Designing a minibinder against a Prevotellaceae Cro/C1-type helix-turn-helix domain

The binder covers a largely helical face of its target, a Cro/C1-type HTH DNA-binding domain-containing protein from Prevotellaceae. Nonpolar side chains run across this face, with charged ones around them. All structures and binding changes here come from computation, not from the lab.

Target sequence: MNIGKHIEEILRKQGRSAAWLATQIPCERTNVYNIFKRKSLDVRLLMRISVILEYDFFKELSEEAFPKHK

Starting binder, 86 residues: MSEEELLEKLSSGSREDYERRLTIGYKVNRRLMARMKKKGKKPSEAEEELEEIIAELSPEERAVFRVLEESFEGGFLEALEEFRKS

Here is the predicted structure of the unmutated complex.
Amino acid sequence: MNIGKHIEEILRKQGRSAAWLATQIPCERTNVYNIFKRKSLDVRLLMRISVILEYDFFKELSEEAFPKHK
Amino acid sequence: MSEEELLEKLSSGSREDYERRLTIGYKVNRRLMARMKKKGKKPSEAEEELEEIIAELSPEERAVFRVLEESFEGGFLEALEEFRKS
């Protein structure tokens, strides 16, 4: 699992840029590119990104790791 | 139960403990996303709302959340992948 790469893929599917994400966090654009390179992030940052993208990363992780079904 | 027993239970490397941490992460994150949308808050205001949600957790749930925070960057995702392979 590579959280940064996954965030980048979701942005691409939503038609949004790294620059846009930088305005939403907010942070420098270079910080966003560093985020894309990371395997993991601080939990609170990931939750903030979940809000920004309207994408629940913790639900996804739970379902992938423990696919007992629904 | 004793504090030592609780911390040991929450900090072990078992599949059940990782599931417990993710369950709390999902609960908190779902509430955060719903409240931010309902209140129309800017994403930059998420930290304040997150602190309110954490304060509403039971003491046990807050301890699990703290363990999640302390462990998420320290190989947590790699451990989940190993559990998936087994």
């Amino acid at each position: 699992m590579n959280i940064g790469k996954h965030i980048e893929e979701i942005l691409r599917k939503q038609g949004r840029s790294a620059a846009w994400l930088a305005t939403q966090i907010p942070c420098e654009r270079t910080n966003v590119y560093n985020i894309f390179k990371r395997k993991s992030l601080d939990v609170r940052l990931l939750m903030r990104i979940s809000v920004i993208l309207e994408y629940d990363f913790f639900k996804e992780l739970s379902e992938e790791a423990f696919p007992k079904h629904k | 139960m004793s504090e030592e027993e609780l911390l040991e239970k929450l900090s072990s490397g078992s599949r059940e403990d990782y599931e417990r941490r993710l369950t709390i992460g999902y609960k908190v994150n779902r509430r955060l996303m719903a409240r931010m949308k309902k209140k129309g808050k800017k994403p930059s205001e998420a930290e304040e709302e997150l602190e309110e949600i954490i304060a509403e957790l039971s003491p046990e749930e807050r301890a699990v959340f703290r363990v999640l925070e302390e462990s998420f960057e320290g190989g947590f995702l790699e451990a989940l992948e190993e559990f998936r392979k087994s």

Each trial makes swaps in the binder and is compared with the incumbent, the best design so far.

1. P43D and L50F alter helix 3, where the binder's Pro43 touches target Ile52 and its Leu50 meets target Arg44 and Met47. Bottom line: predicted binding is about the same, so the incumbent stays. Both new residues keep the old contacts and add target Arg48, the aspartate through a salt bridge. The binder's Glu47 loses its own bridge to that arginine, so one ion pair may simply replace another.

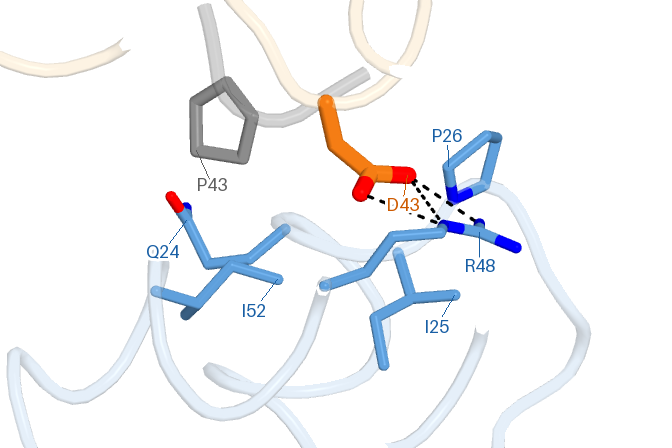
P43D near target Arg48 and Ile52, with the old side chain gray, the new one orange and target residues blue. In every panel, a dashed line is a polar contact in that particular model; the text goes by what most predictions agree on, which may be fewer bonds.

2. L68M changes a helix 4 contact with target Val43. E73V replaces a loop glutamate that pairs with target Arg38 and lies against Leu41 and the like-charged Asp42. Under these swaps, predicted affinity goes down. Both new residues touch target Val43, and the valine makes a backbone hydrogen bond to Leu41. However, the salt bridge disappears and the binder's Phe72 leaves target Phe58 and Leu61, losses that may outweigh the gains.

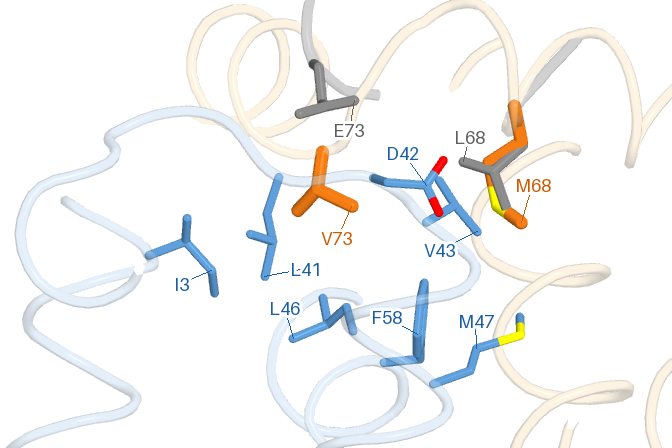
E73V and L68M near target Leu41, Asp42 and Val43, with the old binder laid onto the new pose.

3. L22F and Y26F sit in helix 2. The binder's Leu22 rests against target Leu61, Ser62 and Phe66, and its Tyr26 against Asp56, Phe58 and Lys59. After these swaps, the binder is predicted to bind more loosely. Position 22 gains target Phe58 while position 26 loses Asp56, and the binder's Asn29 drops its hydrogen bond to target Ser50. Extra bulk or the missing hydroxyl could be responsible.

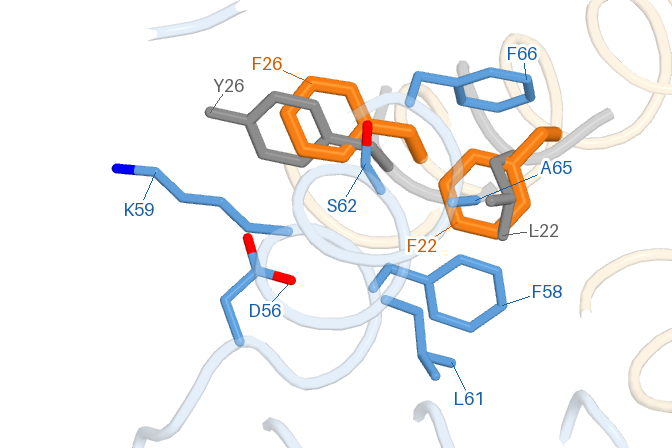
L22F and Y26F near target Asp56, Phe58, Leu61 and Phe66.

4. Y26D replaces the same tyrosine, while L77N replaces a helix 5 leucine nestled against target Ile3, Ser40 and Leu61. The predicted effect on binding is negative. The aspartate loses target Phe58 and brings like charge near Asp56, and the asparagine only grazes its neighbours. Charge repulsion and lost nonpolar contact are both plausible causes.

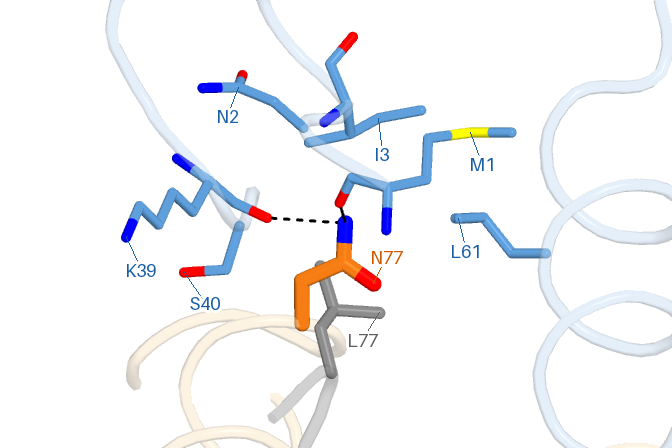
L77N near target Ile3, Ser40 and Leu61.

5. N29H and M33Y change helix 2. The binder's Asn29 hydrogen-bonds to target Ser50 and Asp56 and touches Met47 and Phe58, while its Met33 spans target Ser50, Val51 and Glu54 through Asp56. In the model, this variant looks like a worse binder than the incumbent. The histidine still meets target Ser50 and Asp56 but without hydrogen bonds, and the tyrosine keeps only Val51 and Glu54. Rigid rings probably fit this stretch less well.

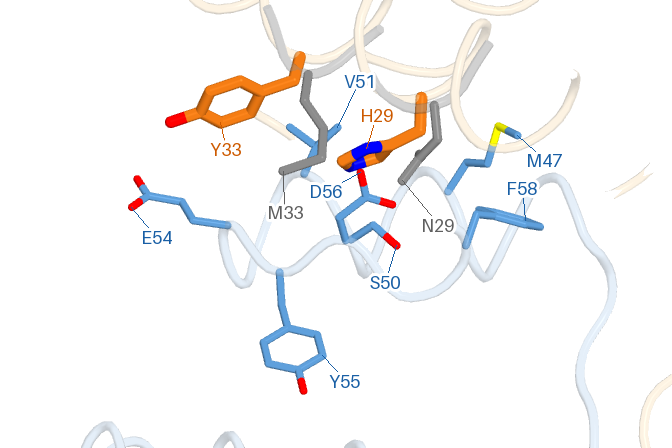
N29H and M33Y near target Ser50, Val51, Glu54 and Asp56.

6. N29R replaces that hydrogen-bonding asparagine, and L50D puts an acid where the binder's leucine meets target Arg44 and Met47. Bottom line: far poorer predicted binding. The model cannot place the binder reliably, so there are no new contacts to read. Arginine may be too long for the asparagine's site, and burying a charge against methionine would be costly.

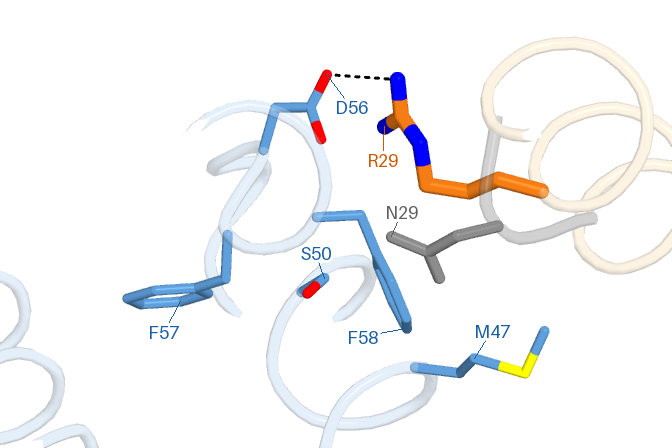
The N29R site, with target Met47, Ser50, Asp56 and Phe58.

7. R15H changes a helix 2 contact with target Phe66, and F65L shrinks a helix 4 side chain touching target Val43 and Met47. Under these swaps, computed affinity holds roughly steady, and the incumbent stays. The histidine still reaches target Phe66, but the leucine has no lasting contact. The binder's Glu69 now touches target Val43, which may partly compensate.

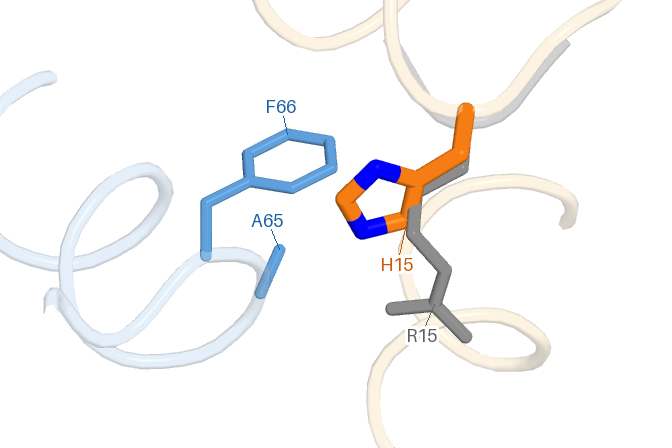
R15H near target Ala65 and Phe66.

8. Y26R replaces the tyrosine lying on target Asp56, Phe58 and Lys59, and E51N removes a helix 3 salt bridge to target Arg44. After these swaps, the binder is expected to bind tighter, and both carry forward. The arginine keeps target Phe58 and Lys59, hydrogen-bonds to Ser62 and pairs with Glu63, while the asparagine hydrogen-bonds to target Arg44. Arginine's long stem and charged tip seem to suit this mixed surface, though either swap could supply the gain.

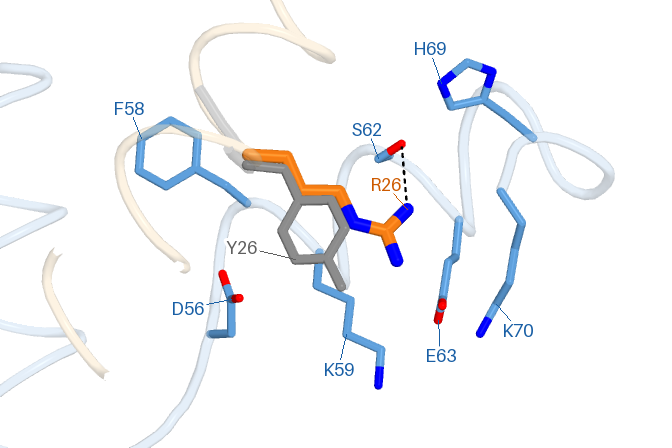
Y26R near target Phe58, Lys59, Ser62 and Glu63.

9. E19R in helix 2 and F83I in helix 5 both change residues touching target Phe66. The predicted effect on binding is positive, and both join the incumbent. Each new side chain still touches that ring, while the binder's Leu80 loses it. The contacts do not explain the gain.

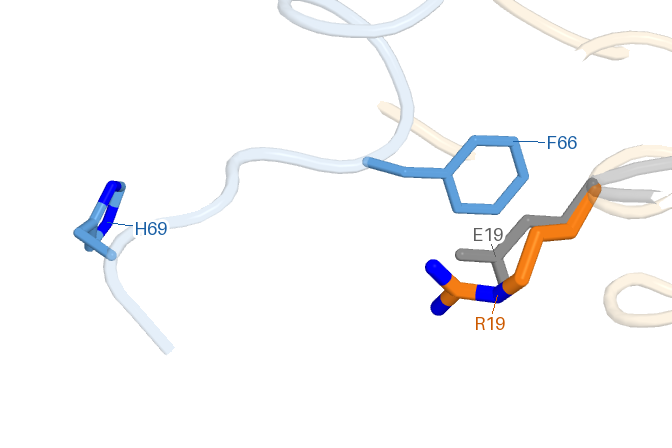
E19R near target Phe66 and His69.

10. R26H replaces the arginine that touches target Phe58 and Lys59 and pairs with Glu63, and P43S replaces the proline beside target Ile52. The modelled variant looks neither better nor worse than the incumbent, which stays. The histidine keeps the packing but loses the salt bridge. The serine keeps target Ile52 and hydrogen-bonds to the backbone of Gln24. Either that bond compensates or the bridge matters little.

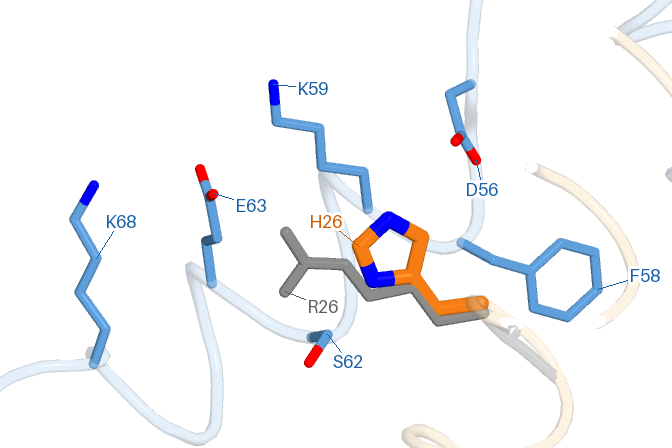
R26H near target Phe58, Lys59 and Glu63.

11. E47F removes a helix 3 glutamate now paired with target Arg44. F72Y adds a hydroxyl to a helix 4 ring set among target Val43, Leu46, Phe58 and Leu61, at a position with a backbone hydrogen bond to Ser40. Bottom line: poorer predicted binding. The new phenylalanine lies against target Arg44 and Arg48, while the tyrosine gains Leu41 but loses Phe58, Leu61 and the hydrogen bond. The nonpolar pocket may disfavor a hydroxyl, although the salt bridge is also gone.

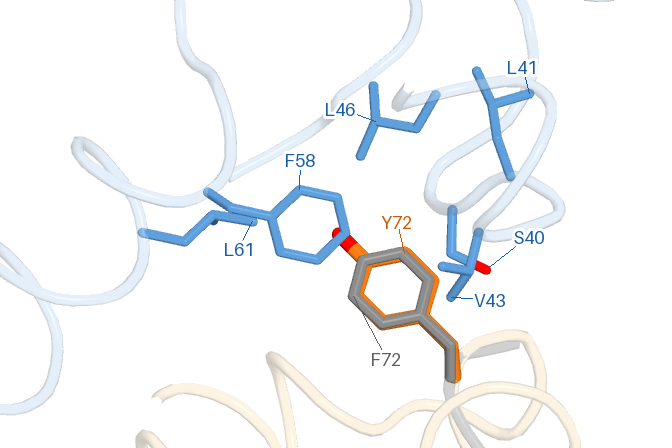
F72Y near target Ser40, Val43, Leu46, Phe58 and Leu61.

12. E47P replaces the same glutamate paired with target Arg44, and E48A changes its helix 3 neighbour, which has no stable target contact. Under these swaps, predicted affinity goes up, and both carry forward. The proline touches target Arg48, and the alanine makes no lasting contact. The salt bridge thus seems dispensable, but the contacts leave the improvement unexplained.

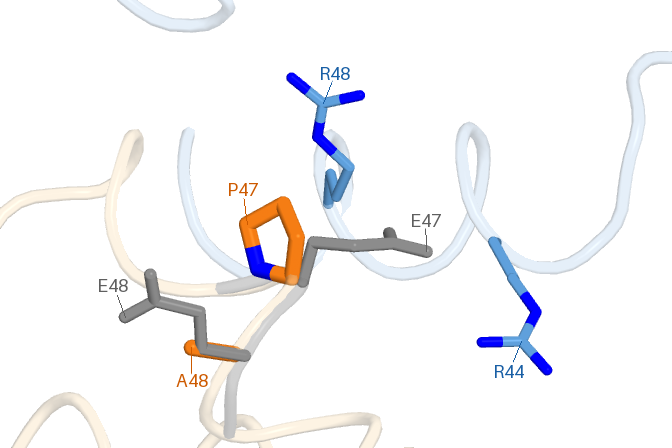
E47P and E48A near target Arg44 and Arg48.

13. M36Y changes a helix 2 contact with target Val51, and E78W changes a helix 5 residue with no persistent target contact. After these swaps, the binder is predicted to bind far more loosely. The tyrosine still meets target Val51, and the tryptophan adds no contact. The binder's Phe65 and Phe72 lose target Val43 and Leu61, respectively. The bulky rings may disturb helix packing, but the contacts do not account for so large a drop.

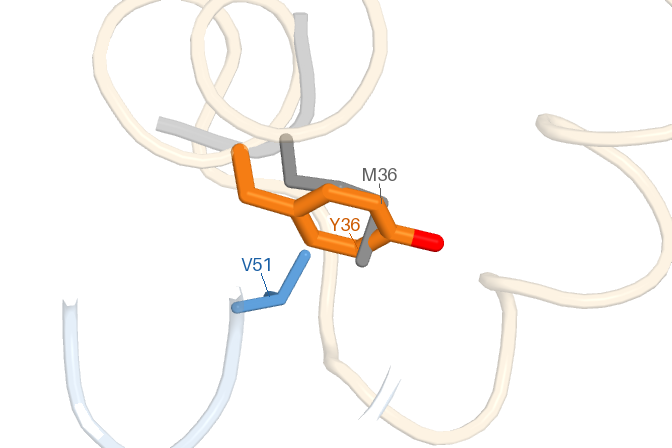
M36Y near target Val51.

14. R26L replaces the arginine paired with target Glu63, and R84Q changes a helix 5 residue resting on target Glu64. The computed effect on binding is negative. The leucine keeps target Phe58 and Lys59 without the bridge, and the glutamine keeps Glu64 and hydrogen-bonds to its backbone. Removing both positive charges near these acids may hurt, though trial 10 suggests that losing the bridge can be tolerated.

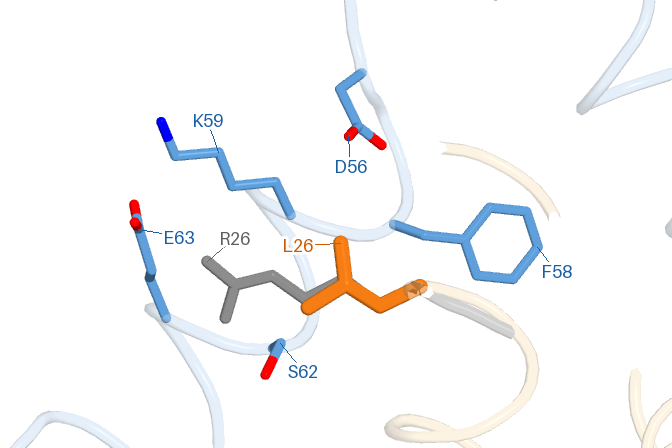
R26L near target Phe58, Lys59 and Glu63.

15. G25L adds a side chain where a helix 2 glycine just brushes target Met47 and Phe58, and L50F again enlarges the leucine against target Arg44 and Met47. In the model, this variant looks like a worse binder than the incumbent. Both new residues contact those same partners, but the binder's Phe65 and Leu68 lose target Val43, and its Phe72 loses the bond to target Ser40. Since L50F was tolerated in trial 1, crowding from G25L or from the combination is plausible.

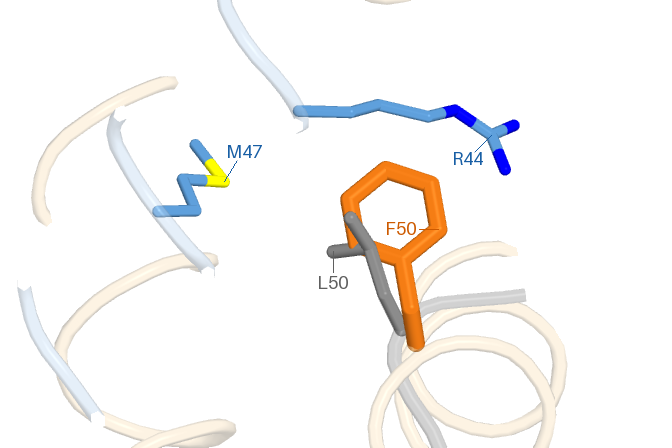
L50F near target Arg44 and Met47.

16. R19E restores the original glutamate beside target Phe66, and G25A adds a methyl to the glycine near target Met47 and Phe58. Bottom line: predicted binding is about the same, and the incumbent stays. The glutamate touches target Phe66, and the alanine touches Phe58. Charge at position 19 appears to matter little, hinting that F83I drove the gain in trial 9, though neither swap was tested alone.

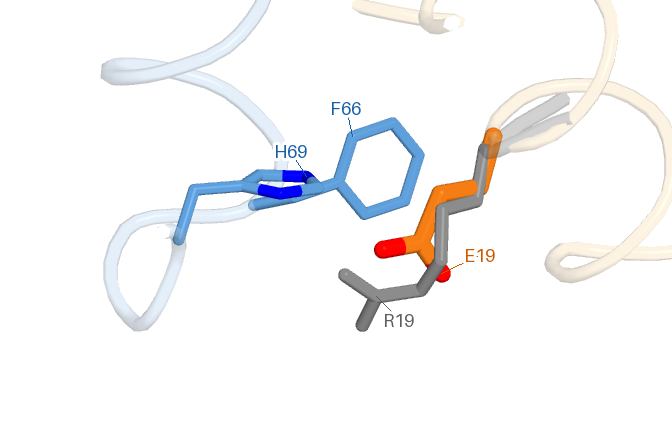
R19E near target Phe66 and His69.

The best design is the one from trial 12, carrying E19R, Y26R, E47P, E48A, E51N and F83I. It is predicted to bind far better than the starting design, with a confidently modelled interface.

Final binder: MSEEELLEKLSSGSREDYRRRLTIGRKVNRRLMARMKKKGKKPSEAPAELNEIIAELSPEERAVFRVLEESFEGGFLEALEEIRKS

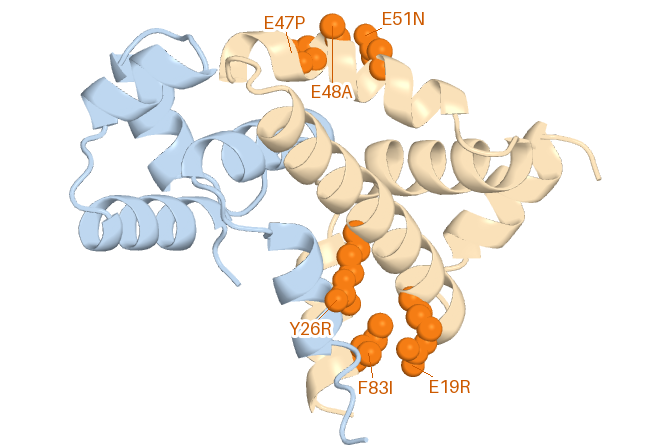
The final complex, with the target pale blue, the binder pale orange and side chains that differ from the start as orange spheres.

The predictions favor a nonpolar core of closely fitting side chains, although paired swaps make each position's role an inference. The binder's Leu22, Phe72 and Leu77 gather around target Leu61, while its Leu32, Met33, Met36 and Leu50 cover target Met47 and Val51. Position 29 appears to need a compact polar residue, with asparagine bonding to target Ser50 and Asp56.

At the edges, the predictions favor arginine at binder position 26, with histidine tolerated, alongside Pro47, Ala48, Asn51 and Ile83. The binder's Glu69 and Glu73 keep salt bridges to target Arg44 and Arg38, while positions 15, 19 and 43 accept some variety. The changes to avoid, on these predictions, are acids at 26 or 50, polar replacements at 72 or 77, and added bulk along helix 2 at 22, 25, 29, 33 or 36.